Side-chain replacements in an antibody Fv designed against the RecR Toprim domain

The target is the Toprim domain of recombination protein RecR from Pelodictyon phaeoclathratiforme: SVICVVESPVDMLAFEKTGHYKGLYHVLHGVISPLDGIGPDDIKVRELLLRFTMPQSPAVREVVLALNPTIEGETTALYLSKLLKPLGIHVTKIARGIP

The starting Fv, numbered sequentially along each chain, is: VH: QVQLQQSGPRLVRPSQTLSLTCAISGDSITSGNPEISWIRQSPSRGLEWLGRTLVWGVPLNDYAVSVKSRITVNPDTSRNQFTLQLNSVTPEDTALYYCARTTRIKSGGGRRFEYYWGQGTLVTVSS VL: QSALTQPASVSGSPGQSITISCTGTSSDVGYKNRVNWYQQHPDKAPKVLLYEVSKRPSGVSSRFSGSKSGNTASLTISGLQAEDQADYHCSSYTDVNDLVFGGGTKLTVL

Co-folded model of the target and the binder:
Amino acid sequence: SVICVVESPVDMLAFEKTGHYKGLYHVLHGVISPLDGIGPDDIKVRELLLRFTMPQSPAVREVVLALNPTIEGETTALYLSKLLKPLGIHVTKIARGIP
Amino acid sequence: QVQLQQSGPRLVRPSQTLSLTCAISGDSITSGNPEISWIRQSPSRGLEWLGRTLVWGVPLNDYAVSVKSRITVNPDTSRNQFTLQLNSVTPEDTALYYCARTTRIKSGGGRRFEYYWGQGTLVTVSS
Amino acid sequence: QSALTQPASVSGSPGQSITISCTGTSSDVGYKNRVNWYQQHPDKAPKVLLYEVSKRPSGVSSRFSGSKSGNTASLTISGLQAEDQADYHCSSYTDVNDLVFGGGTKLTVL
């Protein structure tokens, strides 16, 4: 199955509104921001990793990153890509716009 | 107490690669979600930021546009150090090079940052 | 030339207060509150005095304070002491997370 990663519940609702996605969501409740001192431990990154290490049927094989096109969103997307790809997870980034 | 000790050659010829090491004692390069920055200082250009490396589980690099095509910073957790490489140097790269660490400390209901700087390494690029 | 503008020099007598300005643009000093101040004595590395405009790291005296209005940040040093004689730099993060510095200010304690 596929997990769509978003920054906030509002973003999840905006993505759902497209009507083209039927998979699961993961809400980070924030973004990595070095200058604000917000690291991976301050948002729901660990919880995302647990979804790939828990026994599941069917196994999660793909993550879609639907983060906002900001410096912080891009930093978070890059971080998650570097974290998840070595685990054998297919990571795709989707361009986000104002709904 | 945290200390940053720099090392590396003091003379580099044009077109070669400048390589500098920043070794950290008193703490691990992985603890406290640290940021390592490289800054250089010259009489003609003053202080100039070269980039930062975040060691927050996986390393992320962010380099200044002026050097982005020539710079690489690599953490080495086993030796508790960072190595800067700057390729294809010219005399314009002559400067006093610093490494600096920014550590986030969560204390007293908020966050604080602490800063540590190396002693500096003067690098001359000339024939 | 420096991205941020600082006066080249400033002087004051022991016990006085002085202020050093740092002027940039809406894309740096005026963007969020990410201005830092540094003290640099001769032959020494810079030391961070203030971050995020006005916050002090551990061990920095409360005689150092900072503020910002629009595109200009200010460092104020109260109760000047001889050891305050040094170069002072400002920096700001930009709206693309680069770090840019001012040209520096030499403080002379008379």

None of these binders has been made or assayed, so all structures and effects on binding are predictions.

The first variant combines heavy L60I and light R34H. Heavy L60, in CDR-H2, rests against the helical target residues L78, Y79 and K82, while light R34, in CDR-L1, touches target L35 and forms a salt bridge with D36. In this binder, the pair is predicted to reduce binding, and the starting design remains the parent sequence. The complex cannot be modelled reliably. A shorter, mostly neutral histidine probably gives up the salt bridge, but either replacement could be responsible.

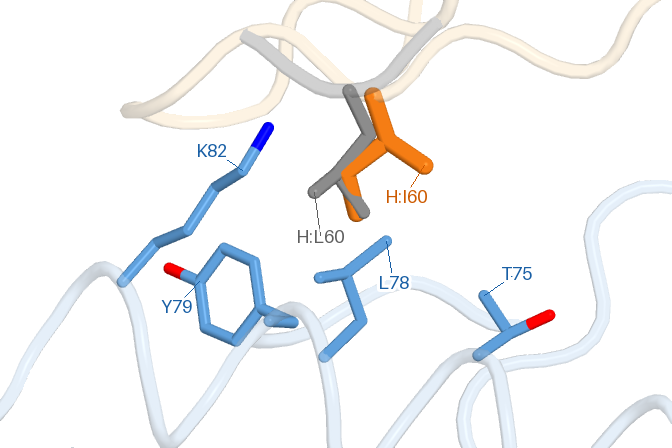
Heavy L60I beside target T75, L78, Y79 and K82, with the old side chain gray, the new one orange and target residues blue. Each close-up shows one of several predicted models, with close polar atoms joined by dashes; some don't hold up in repeat predictions, and the text doesn't count them.

Light Y93R replaces a CDR-L3 tyrosine that lies against target L35. Relative to the parent sequence, it makes the predicted interaction much weaker and is dropped. No dependable binding geometry emerges, although a charged, flexible arginine is plausibly a poor substitute for an aromatic ring beside leucine.

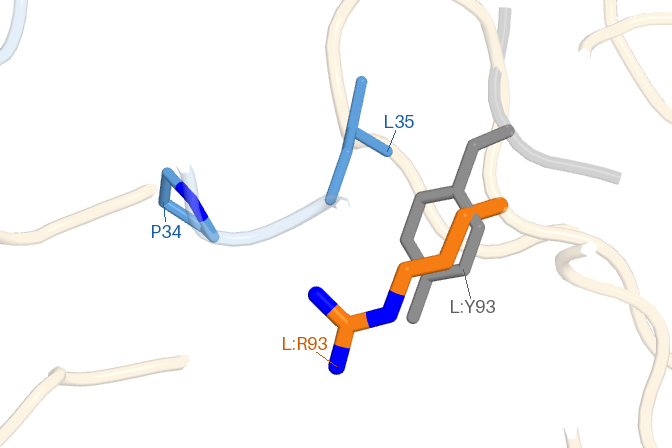
Light Y93R with target P34 and L35.

Heavy W56L alters a CDR-H2 tryptophan that covers target I32, P34, I38, G39 and P40 and makes a backbone hydrogen bond to Y79. Its predicted effect on binding is essentially null, and tryptophan stays. Leucine touches target P40 and Y79 and preserves the hydrogen bond, which suggests that much of the indole's reach is dispensable.

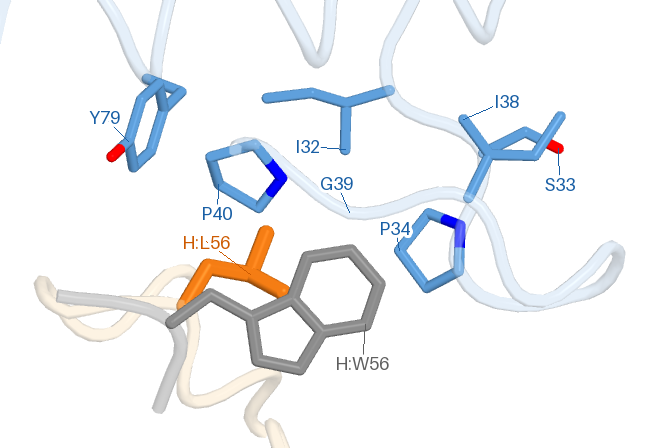
Heavy W56L among target I32, P34, I38, G39, P40 and Y79.

Light E52M changes a CDR-L2 glutamate that only grazes target L35. In this binder, it does not appreciably alter predicted binding and is not kept. Methionine meets target D36, and salt bridges appear from heavy R111 to target D42 and from light R34 to target E72. Heavy R111, however, loses its packing and hydrogen bond with target D36, so gains and losses may cancel.

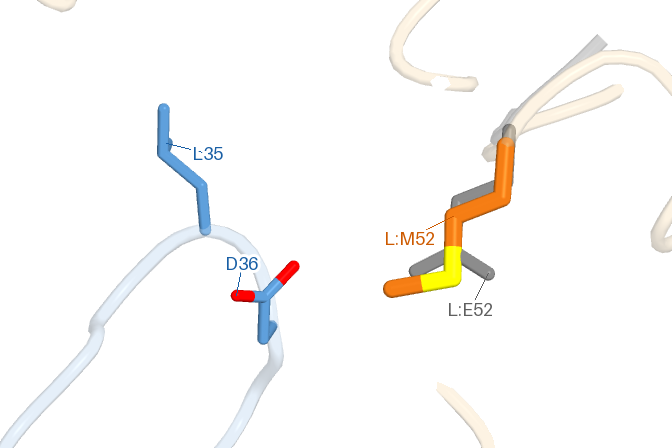
Light E52M near target L35 and D36.

Heavy L54F replaces a CDR-H2 leucine in contact with target P34. Relative to the parent sequence, it makes the modelled interaction stronger and is carried forward. Phenylalanine has the same partner, so the gain probably lies in the quality of the contact, since an aromatic face stacks well against a proline ring.

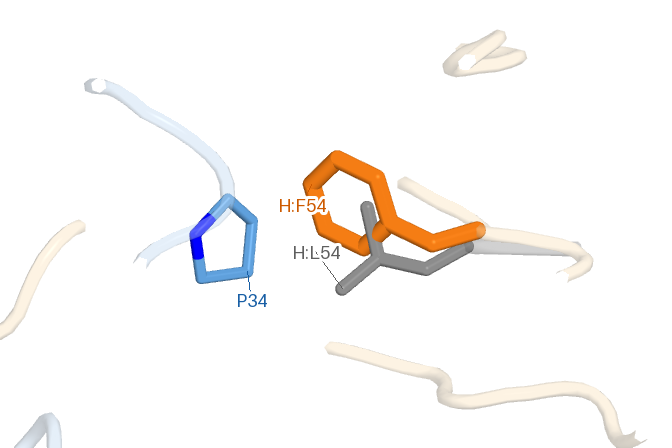
Heavy L54F beside target P34.

Light N97W enlarges a CDR-L3 asparagine that touches target L35 and I71. The computed effect on binding is about neutral, and the parent sequence stands. Tryptophan keeps both partners and also reaches target S33, P34, E72 and T75. The contacts do not explain why this wider coverage brings no benefit.

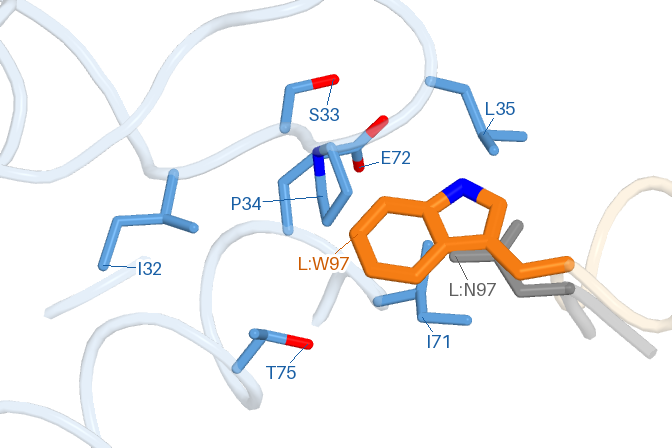
Light N97W with target S33, P34, L35, I71, E72 and T75.

The next variant pairs light R34N with light E52F, replacing the arginine that bridges to target D36 and the glutamate at the edge of target L35. In this binder, the combination is predicted to reduce binding sharply, and neither replacement is retained. The binding geometry is uncertain. Loss of the salt bridge is a likely cause, though the added phenylalanine may contribute.

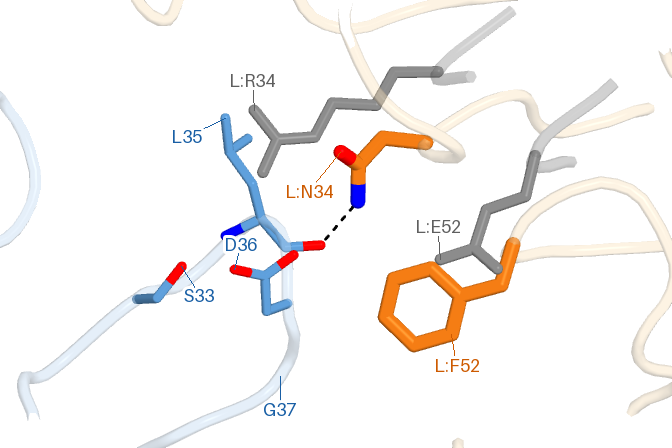
Light R34N and light E52F near target S33, L35, D36 and G37.

Light R34N is also combined with light V96W, at a CDR-L3 valine in marginal contact with target I71. Relative to the parent sequence, the two make the predicted interaction far weaker and are discarded. Again the Fv cannot be placed with confidence. The replacement shared with the preceding variant points to light R34, without isolating it.

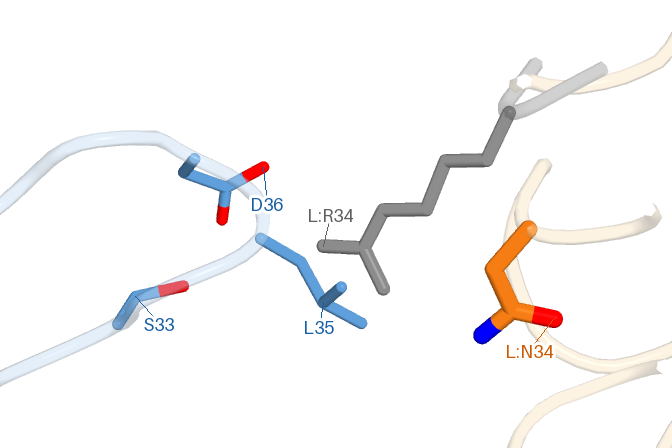
Light R34N with target S33, L35 and D36.

Light R34I changes only that arginine, the partner of target L35 and D36. Its predicted effect is strongly unfavorable, so arginine stays. There is no trustworthy model of the new contacts, but here the loss belongs to a single position. Isoleucine offers nonpolar surface and, like asparagine and neutral histidine, lacks the length and charge that appear necessary to engage target D36.

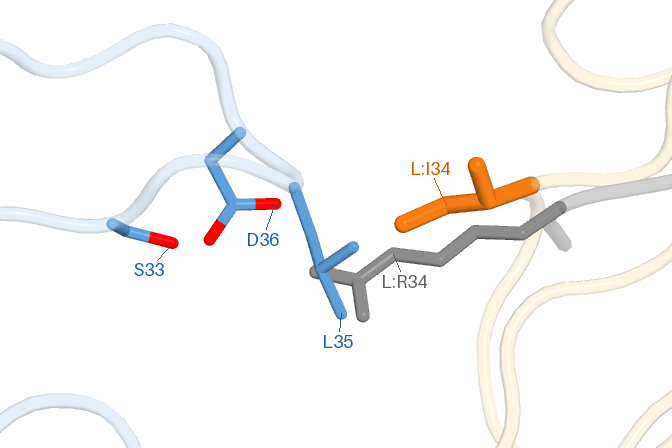
Light R34I with target S33, L35 and D36.

Heavy L60W replaces a leucine that, in the current parent sequence, sits against target L78 and Y79. In this binder, it reduces computed binding and is set aside. Tryptophan touches target T75, L78 and K82 but leaves Y79, and the backbone of heavy P59 loses its hydrogen bond to target K82. The larger ring may displace the loop from the helix. A preference for leucine's shape would also fit the earlier variant containing isoleucine.

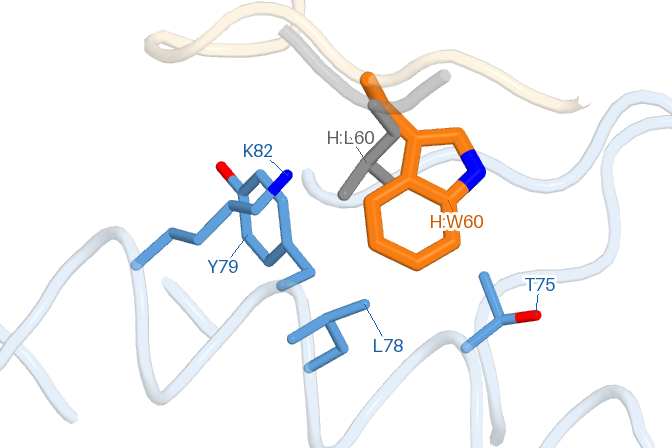
Heavy L60W against target T75, L78, Y79 and K82.

Light N97L returns to the asparagine beside target L35 and I71. Relative to the parent sequence, it makes the predicted interaction neither stronger nor weaker and is not adopted. Leucine keeps the same partners. Elsewhere, heavy N33 gains a hydrogen bond to target D42, and target D36 gains a salt bridge with heavy R111 and contact with heavy F113. Heavy W56 loses its contact with target P34 and its hydrogen bond to Y79, which may offset these additions.

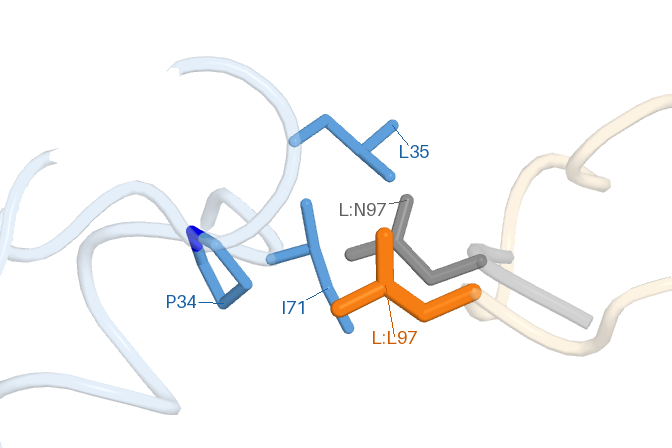
Light N97L near target P34, L35 and I71.

Heavy R104T shortens a CDR-H3 arginine that lies on target G37 and hydrogen bonds to its backbone. The predicted effect on binding is favorable, and the replacement joins heavy L54F in the parent sequence. Threonine still touches target G37, without the hydrogen bond. Heavy F113 gains contact with target D36, while heavy W56 loses its backbone bond to target Y79. A compact side chain may let CDR-H3 settle against the target loop at a smaller cost in flexibility.

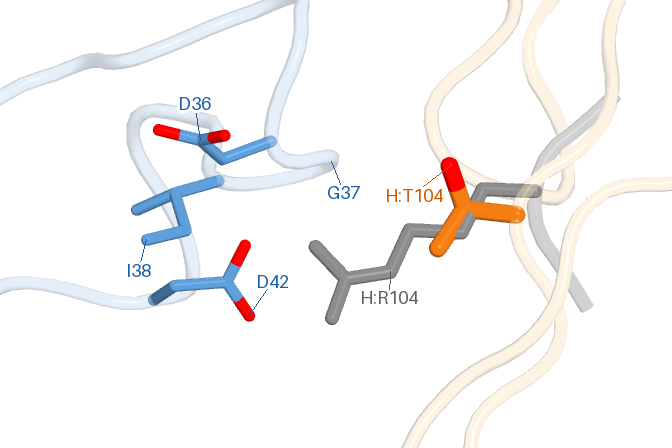
Heavy R104T with target D36, G37, I38 and D42.

Light D95N neutralizes a CDR-L3 aspartate that just brushes target I71. In this binder, it leaves predicted binding about the same and is not carried forward. Asparagine makes no persistent contact with the target, and heavy T104 loses its contact with target G37. The charge at this peripheral position seems to matter little.

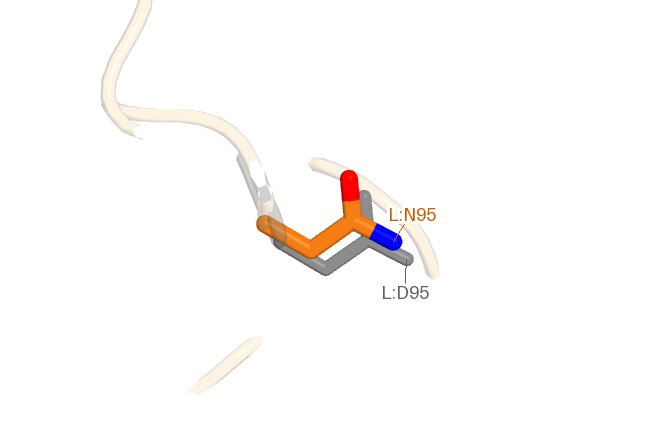
Light D95N, with no target residue close enough to be drawn.

Heavy G57S and light N97D are introduced together. The CDR-H2 glycine scarcely reaches target Y79, and the asparagine rests on target L35 and I71. Relative to the parent sequence, the pair makes the computed interaction stronger, and both are kept. Serine and aspartate have the same neighbors as their predecessors, so the contacts do not account for the gain, and neither replacement can be credited alone.

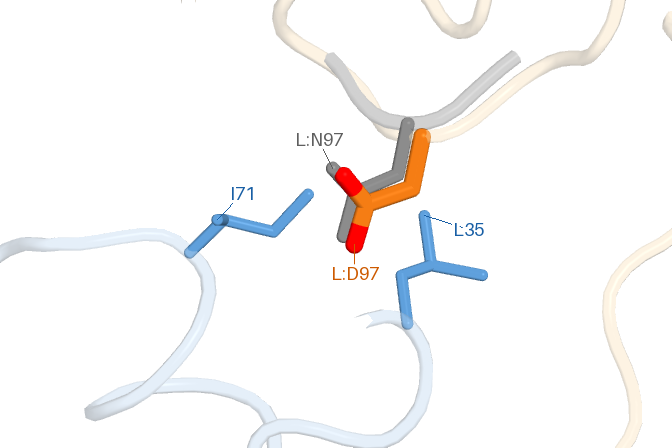
Light N97D beside target L35 and I71.

Heavy W56Y revisits the tryptophan, which now contacts target I32, P34, G39, P40 and Y79. Its modelled effect on binding is favorable, and it enters the parent sequence. Tyrosine retains these partners except target I32, and heavy F54 extends its contact to target L35. A smaller aromatic ring may allow CDR-H2 to seat more closely while still spanning both target prolines, which leucine did not do in the starting background.

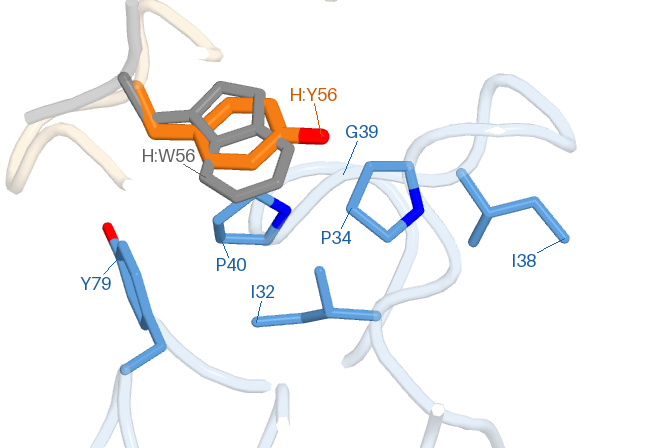
Heavy W56Y among target I32, P34, G39, P40 and Y79.

Heavy R111V replaces a CDR-H3 arginine that donates a hydrogen bond to the backbone of target D36. In this binder, it is predicted to reduce binding greatly and is rejected. The new contacts cannot be assigned reliably. A valine side chain cannot make that bond, and the loss of positive charge near an acidic part of the target may add to the cost.

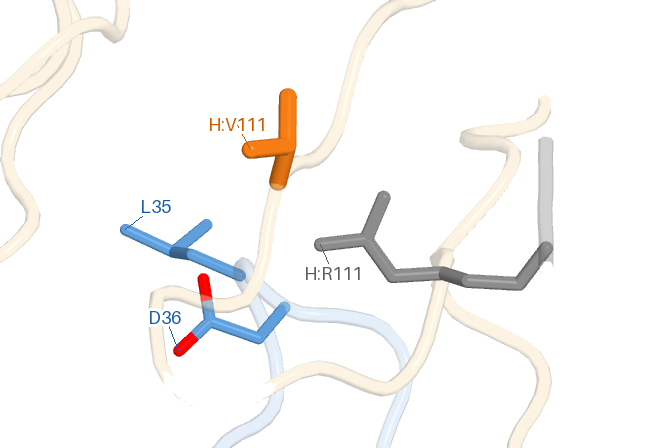
Heavy R111V, laid onto the pose of the parent sequence, with target L35 and D36.

Heavy V58F enlarges a CDR-H2 valine nestled against target Y79, K82 and L83. Relative to the parent sequence, it makes the predicted interaction much weaker, and valine is retained. Phenylalanine touches target K82 and L83 but loses Y79, and heavy Y56 comes away from target P34. The ring is probably too bulky for this site and disturbs the neighboring part of the loop.

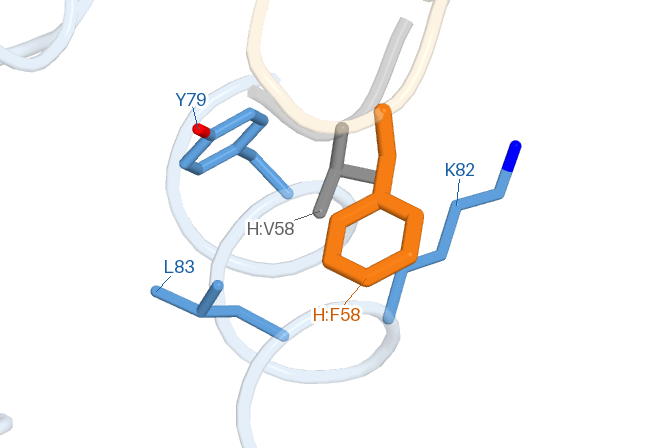
Heavy V58F against target Y79, K82 and L83.

The best design of the series carries heavy L54F, W56Y, G57S and R104T together with light N97D. Its predicted binding is far better than that of the starting design, and its interface is modelled with confidence. Its sequence is: VH: QVQLQQSGPRLVRPSQTLSLTCAISGDSITSGNPEISWIRQSPSRGLEWLGRTFVYSVPLNDYAVSVKSRITVNPDTSRNQFTLQLNSVTPEDTALYYCARTTTIKSGGGRRFEYYWGQGTLVTVSS VL: QSALTQPASVSGSPGQSITISCTGTSSDVGYKNRVNWYQQHPDKAPKVLLYEVSKRPSGVSSRFSGSKSGNTASLTISGLQAEDQADYHCSSYTDVDDLVFGGGTKLTVL

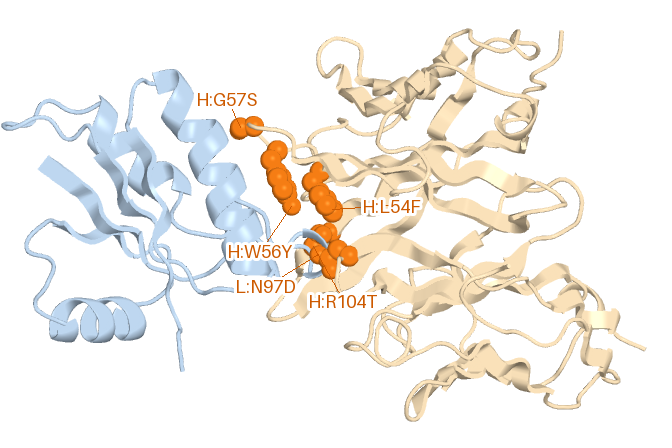
The whole final complex, with the target pale blue, the binder pale orange and side chains that differ from the start as orange spheres.

The predictions favor a binder that surrounds the target segment from P34 to D42, presenting aromatic rings to its nonpolar residues. Heavy F54 lies on target P34 and L35, heavy Y56 spans target P34, G39, P40 and Y79, and light Y93 covers target L35. Against the target helix bearing L78, Y79, K82 and L83, they favor modest aliphatic side chains, namely valine at heavy 58 and leucine at heavy 60.

Around target D36, the predictions favor two arginines, light R34 for the carboxylate and heavy R111 for the backbone, whereas heavy 104, beside target G37, does better with a compact threonine. The final model also pairs heavy N33 with target G37 and D42, heavy K106 with target D42, heavy F113 with target D36 and G37, and light K32 with target E72, although no variant tests these positions. Heavy S57 and light D97 are supported only as a pair. The changes to avoid, by these predictions, are removing either arginine at target D36, putting arginine in place of light Y93, and introducing large rings at heavy 58 or 60. Added hydrophobic surface at light 52 or 97 brings no expected benefit by itself.